Nanobody design against a Microbulbifer DUF6795 domain-containing protein

Target, the DUF6795 domain-containing protein from Microbulbifer: MAFLNPLKACTFSEMKIRLTLNGEPAAGAKVIRTIDWKDEQVDFFTSDEDGNIDLPAKFESSFTQALPVEFISSQSINVEYKNNNYLIWIYAKRNPGENSEMNGNPINLTCELSDEPKTERKFKSAVKTSCKFI

Starting nanobody (VHH), numbered sequentially along the chain: QVQLVESGGGLVQPGGRLRLSCAASGFIRGPHHQQWYRQSPGTERELVAAILSIDGFTDYGDSVKGRFTISRDNAKTTVYLEMNSLKPEDTATYYCSAVHAGKPYWGRGTQVTVSS

Co-folded model of the target and the binder:
Amino acid sequence: MAFLNPLKACTFSEMKIRLTLNGEPAAGAKVIRTIDWKDEQVDFFTSDEDGNIDLPAKFESSFTQALPVEFISSQSINVEYKNNNYLIWIYAKRNPGENSEMNGNPINLTCELSDEPKTERKFKSAVKTSCKFI
Amino acid sequence: QVQLVESGGGLVQPGGRLRLSCAASGFIRGPHHQQWYRQSPGTERELVAAILSIDGFTDYGDSVKGRFTISRDNAKTTVYLEMNSLKPEDTATYYCSAVHAGKPYWGRGTQVTVSS
């Protein structure tokens, strides 16, 4: 008998990020990830000596499949560095597939903290970000 | 029992404007996303606008961007859709929706008709 494999919704795809401040690596920066789908989840990470950080993918079990169900996972990434706070990413992930934020592509970002985040449309959804895709 | 009630729909001429309201009754705790969807007969529902619990970030469907504005009165948990420069293709039933704890809630819808 085939058994259910509960579908897992990807609420946040893996992101590899390099942080800089005025062009210099933002080493030891505190990275705060907030994901809100079923409940608000807050994670903390620290960038390495080169300003690099890997934010791993996040999955939740999906329990809704009998009717059209609107999947919306809101994502934000804030960085605390040298007594300042920088918003670098806000996105509404409306597709539970891995890497749907980047239309199926791996997500690699460079984020200059002195840049002002701007709202732009990435594929079918708006994103507010100071980061550039590699 | 959470109920979402839309109001403000009606008949309007092309180029006109309408303001839809969505009031929540009942009890919703914690963060939730609020949205407007629309549906014409024979079509699937499509996202019109969304406002996220995080930072109040807004997003719009391609066909309404620049013409429609979503907003929220957090004190009263009321969501609005300001519709400007209306076109006949905006004719649809408009639904208010909220997503809380992964569970969607829907209103009954309000009809918007854009016609000469």

All structures and effects on binding described here came from computational prediction, and none was measured.

The first mutant was G102S, in CDR3, where the glycine formed a backbone-to-backbone hydrogen bond with target W37. Predicted affinity fell, and the starting design remained the incumbent. The mutant had no reliable pose. A side chain may have crowded this close approach, or the loop may have needed glycine's flexibility.

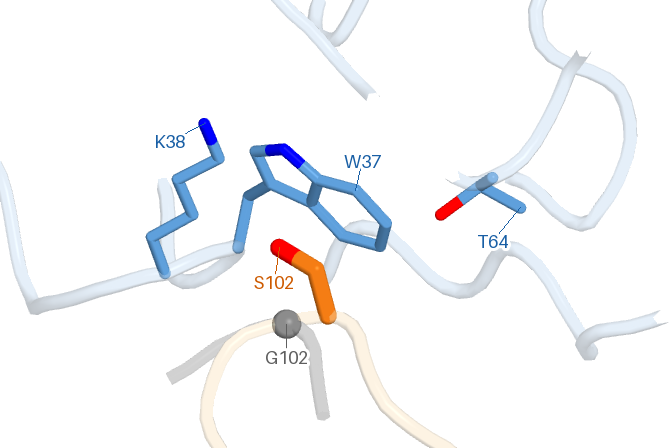
G102S near target W37, K38 and T64, with the old side chain in gray, the new one in orange and target residues in blue. Throughout, dashed lines are the polar contacts of just the one model drawn; some don't hold up in repeat predictions, and the text doesn't count them.

L52F changed a CDR2 leucine that lay against target S74 and A92. It was predicted to be damaging and was dropped. No dependable binding mode emerged, so the contacts did not reveal why the phenyl ring was a poor substitute.

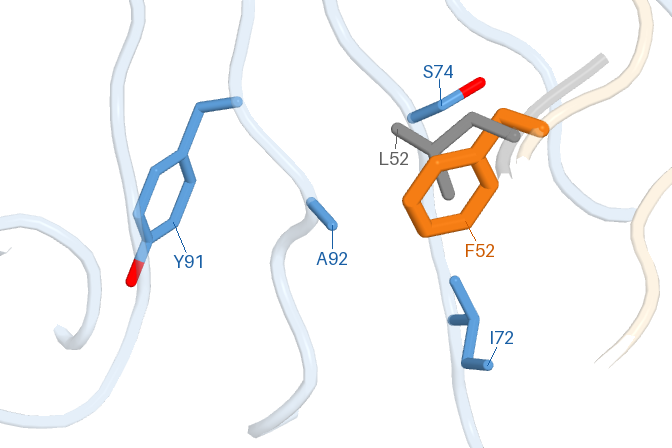
L52F laid onto the earlier design's pose, with target I72, S74, Y91 and A92.

D55E/A101R came next. In CDR2, D55 rested on target I90 and formed a salt bridge with target K128, while A101 in CDR3 grazed target W37 and K38. Predicted affinity rose, and this mutant became the incumbent. E55 kept the I90 contact but lost the salt bridge, and R101 only brushed target W37, K38 and D39. An arginine near D39 might have been electrostatically favorable, but the contacts did not explain the gain, and neither change was tested alone.

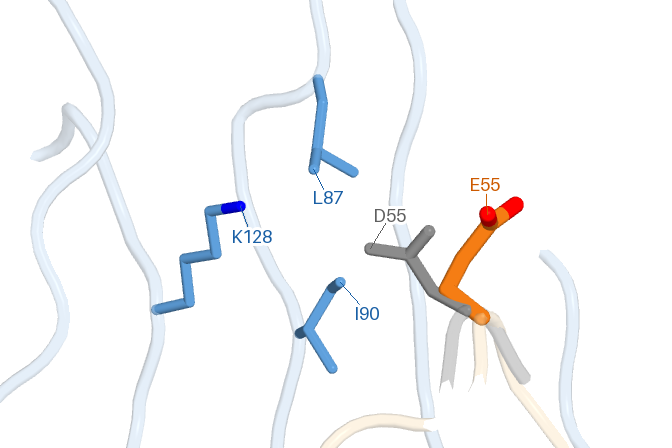
D55E with target L87, I90 and K128.

L52V shortened the leucine, which in the new incumbent touched target A92. The change was predicted to destabilize the complex greatly and was not kept. The mutant could not be placed reliably. In this background, valine may have been too short to reach A92.

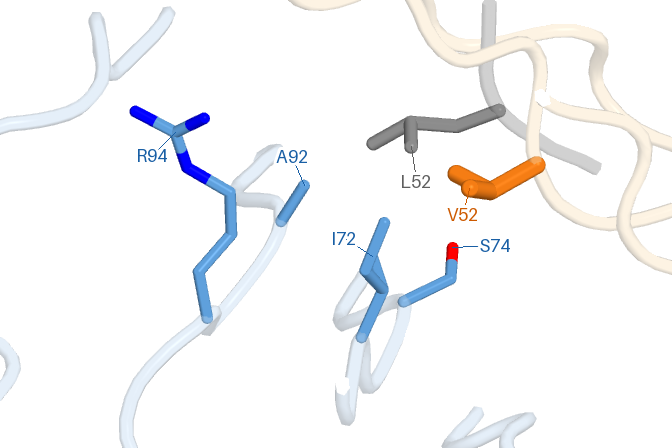
L52V with target I72, S74, A92 and R94.

E55F/K103I replaced the glutamate lying on target I90 and a CDR3 lysine with no consistent target contact. Predicted affinity fell sharply, so the incumbent stayed. There was no trustworthy pose. Position 55 was the likelier cause because it sat in the interface, although this pair could not establish that.

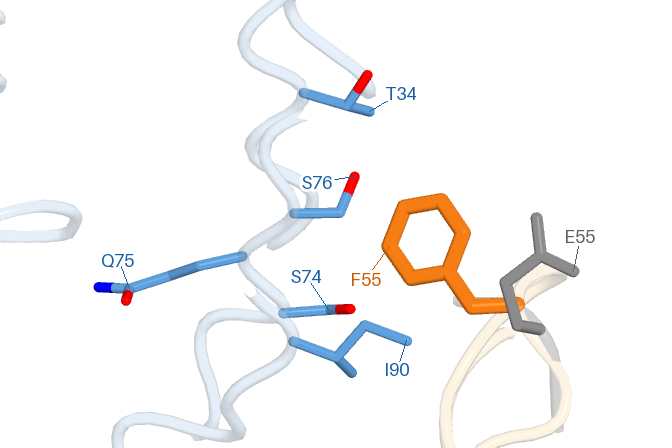
E55F with target T34, S74, Q75, S76 and I90.

K103I/P104S combined the same lysine change with replacement of a CDR3 proline that leaned on target E70. The pair was predicted to be tolerated, with about the same affinity, and was not adopted. I103 still had no consistent contact, while S104 stayed against target E70 and hydrogen-bonded to its backbone. The new bond may simply have offset the loss of proline's rigidity.

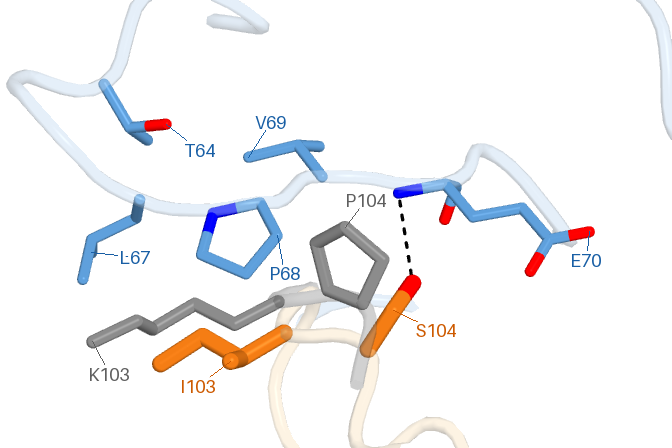
P104S and K103I with target L67, P68, V69 and E70.

E55F/P104S altered the residues touching target I90 and E70, respectively. This was predicted to be highly damaging and was discarded. No convincing pose was found. Since K103I and P104S had been tolerated together, suspicion fell on E55F, the change common to this mutant and E55F/K103I.

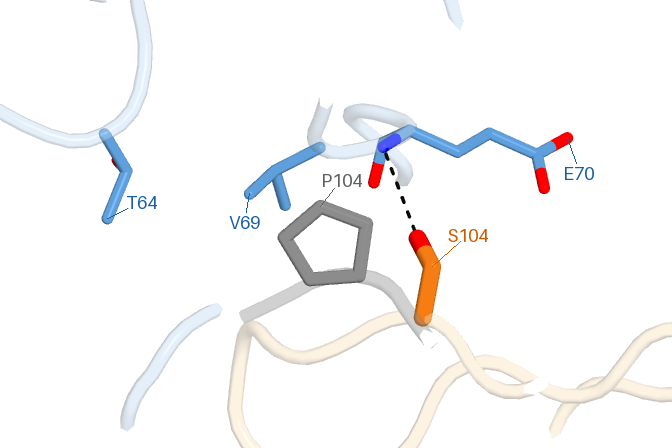
P104S with target T64, V69 and E70.

L52M/E55F changed the CDR2 residues that contacted target A92 and I90. A large drop in predicted affinity followed, and the incumbent was retained. Once more the pose was uncertain. Although target I90 is hydrophobic, position 55 may have needed a flexible acidic side chain near target K128 more than a bulky ring.

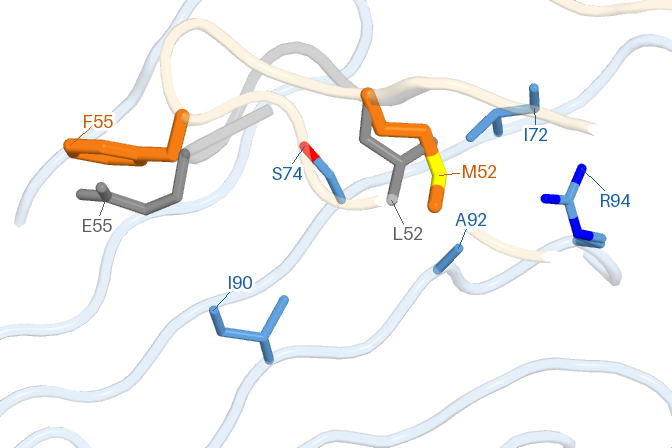
L52M and E55F laid onto the earlier design's pose, with target I72, S74, I90, A92 and R94.

L52M was then made alone, replacing the leucine against target A92. It was predicted to destabilize the complex, though less than L52M/E55F, and was set aside. M52 touched both target I72 and A92, so extra contact was not enough; methionine's flexibility may have carried a cost. The milder loss also indicated that E55F had done harm of its own.

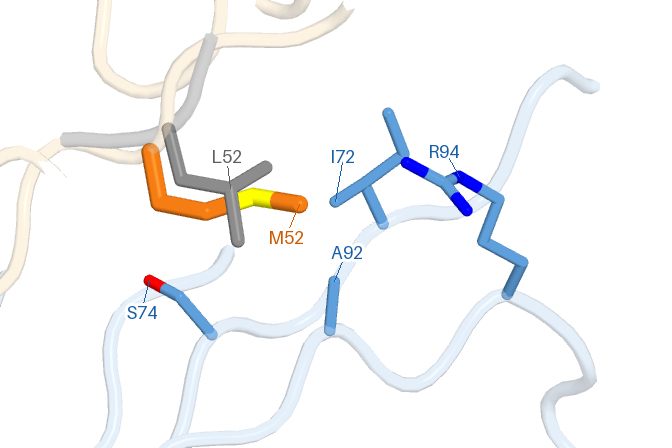
L52M with target I72, S74, A92 and R94.

A50Q/G102I enlarged a CDR2 alanine that just reached target R94 and the glycine bonded to the backbone of target W37. Predicted affinity fell steeply, and neither change was carried forward. The mutant lacked a reliable pose. A branched residue at 102 could have aggravated the problem seen with serine, but the share due to A50Q was unknown.

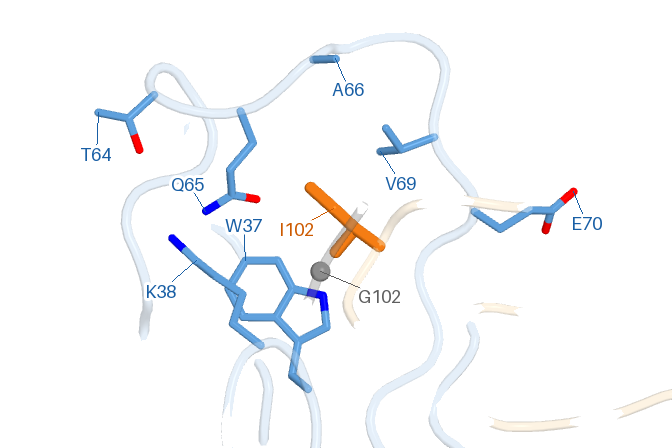
G102I with target W37, K38, T64, V69 and E70.

L47E/I54T changed a framework leucine resting on target R94 and a CDR2 isoleucine lying across target T34, S74, Q75 and S76. The pair was predicted to be damaging, leaving the incumbent in place. No clear pose supported a salt bridge between E47 and target R94. Both changes removed nonpolar surface from the interface, and either could have caused the loss.

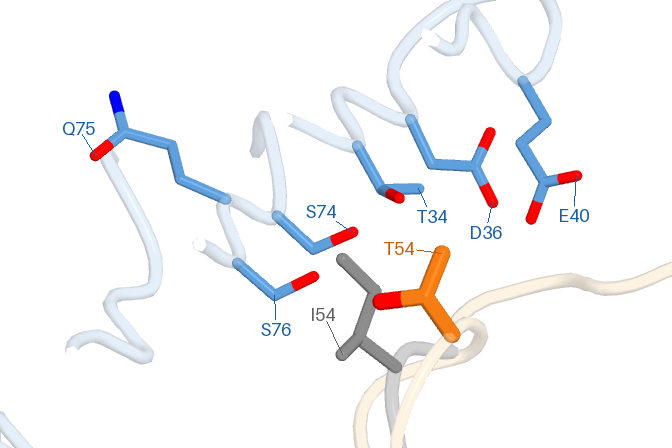
I54T with target T34, D36, S74, Q75 and S76.

G102L was a single change at the glycine paired with target W37. It was predicted to destabilize the complex severely and was rejected. It too gave no dependable pose. With serine, isoleucine and leucine all appearing in poorer mutants, the simplest inference was that this loop position had little room for a side chain or required a conformation favored by glycine.

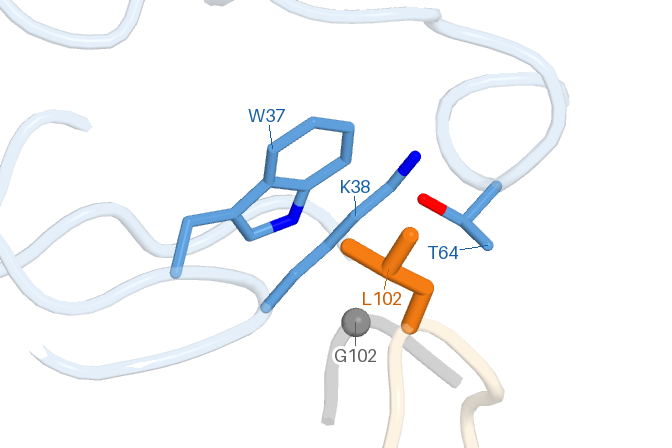
G102L laid onto the earlier design's pose, with target W37, K38 and T64.

G56N/K103I changed a CDR2 glycine and the CDR3 lysine, neither of which touched the target consistently. The pair was predicted to be advantageous and became the incumbent. The new residues made no lasting contacts either, but the interface shifted around them. Binder H32 came to rest on target D36, and binder T58 gained backbone and side-chain hydrogen bonds to target R121. Binder H33 left target I72, binder D62 lost its salt bridge to target R121, and binder G102 lost its bond to target W37, which was evidently dispensable. The gain was probably indirect, perhaps through loop shape, and could not be assigned to either change.

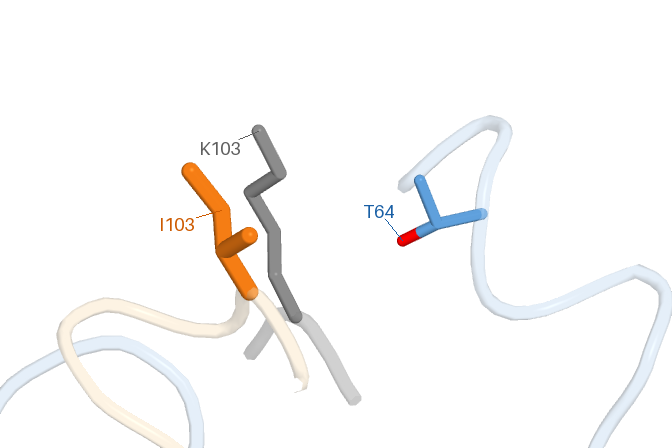
K103I with target T64.

L52V/S53F replaced the leucine, now against target S74 and A92, and the neighboring CDR2 serine, which hydrogen-bonded to target D36. Predicted affinity was essentially unchanged, and the incumbent stood. V52 touched only target S74, and F53 found no consistent partner. Binder H32, E55 and F57 picked up contacts with target E40, L87 and Y91, respectively, while binder I54 lost target T34 and S76 and binder F57 lost target T119. This rearrangement may have compensated for the short valine, so costly earlier, but either S53F or the newer background could have allowed it.

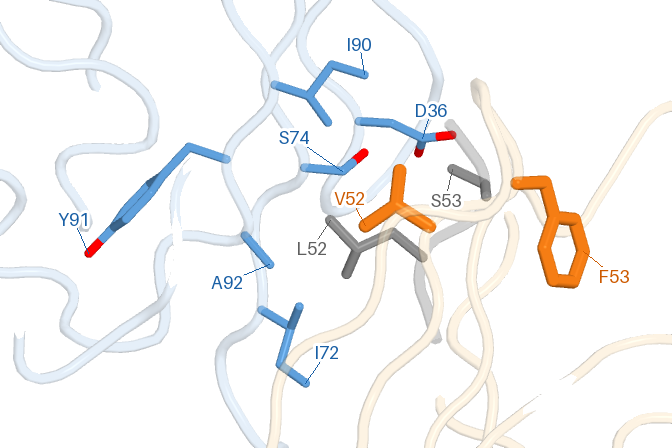
L52V and S53F with target D36, I72, S74, I90, Y91 and A92.

L47I/S53G changed the framework leucine on target R94 and the serine bonded to target D36. The pair was predicted to be strongly damaging and was not retained. Its pose could not be settled. Loss of the serine's hydrogen bond was an insufficient explanation, since the S53F mutant had also lacked it. Glycine may have loosened CDR2, or isoleucine may have fitted poorly against target R94.

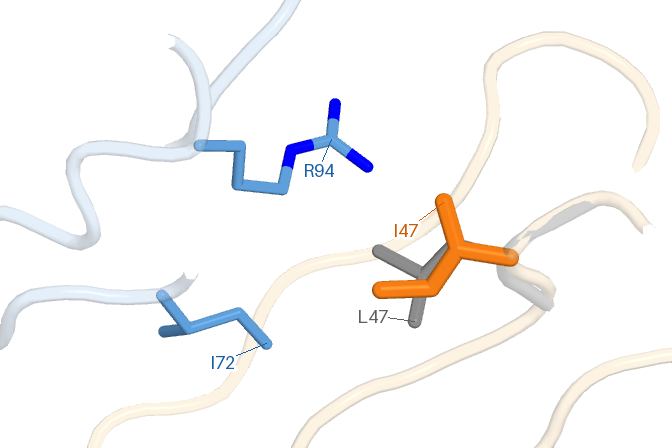
L47I laid onto the earlier design's pose, with target I72 and R94.

L52Y put a tyrosine in place of the leucine touching target S74 and A92. Predicted affinity rose greatly, and the mutant became the incumbent. Y52 lay against target I72 and A92 and hydrogen-bonded to target R94. Binder Q35 traded its contact with target I72 for a hydrogen bond to R94, binder Y37 gained one to target E70, and binder H33 moved from target D36 back to I72. Tyrosine probably suited the site by covering a nonpolar patch while offering a hydroxyl to the arginine beside it. Phenylalanine, methionine and valine lack that group, although phenylalanine was tested only in the starting design.

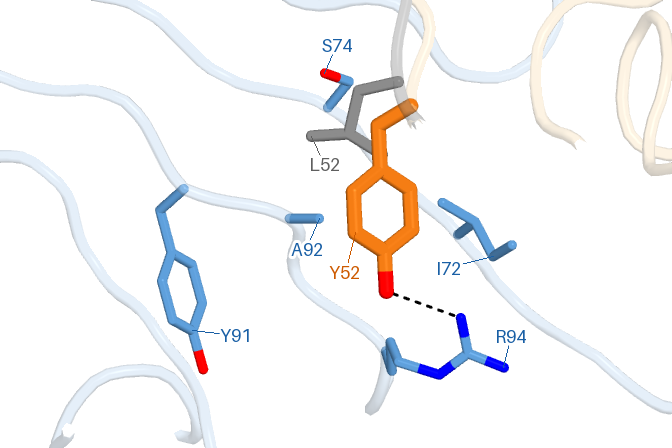
L52Y with target I72, S74, Y91, A92 and R94.

The best design overall was L52Y/D55E/G56N/A101R/K103I, with a confidently modelled interface and much higher predicted affinity than the start: QVQLVESGGGLVQPGGRLRLSCAASGFIRGPHHQQWYRQSPGTERELVAAIYSIENFTDYGDSVKGRFTISRDNAKTTVYLEMNSLKPEDTATYYCSAVHRGIPYWGRGTQVTVSS

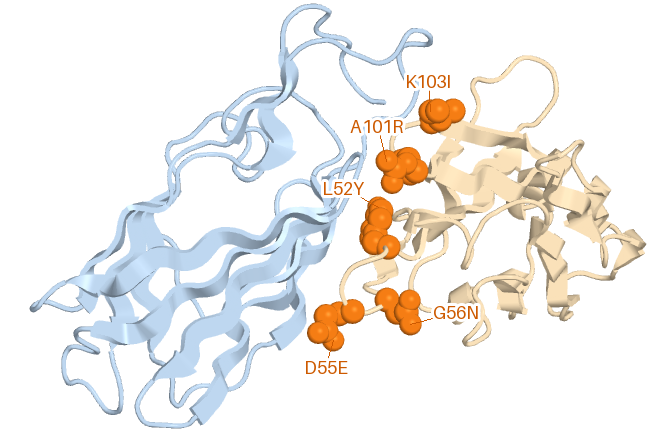
The whole final complex, with the target in pale blue, the binder in pale orange and the side chains that differ from the start as orange spheres.

Taken together, the predictions favored a binder that combined nonpolar packing on the target's strands with hydrogen bonds to the charged residues around them. The clearest preference was for tyrosine at binder position 52, covering target I72 and A92 and bonding to target R94. Around it, binder Q35 and Y37 bonded to target E70 and R94, binder S97 bonded to E70, and binder H33 and V99 lay against I72. Hydrophobic side chains carried much of the rest: binder L47 on target R94, I54 on target T34, D36, S74 and Q75, and F57 on target I90, Y91 and A126 to K128. Binder D59 and D62 supplied acidic partners for target R121, and binder H32 and S53 bonded to target D36. Many of these positions were never varied, so their support came from the modelled structure alone.

The predictions also favored an acidic residue over phenylalanine at binder position 55, and glycine over the side chains tried at 102. They argued against phenylalanine, methionine or valine at 52, although valine was tolerated in one combination. Changes to L47 and I54, along with A50Q and S53G, appeared only in pairs predicted to be damaging, which warranted caution without identifying the cause. N56, R101 and I103 belonged to favorable pairs despite little or no target contact, so their individual value remained uncertain.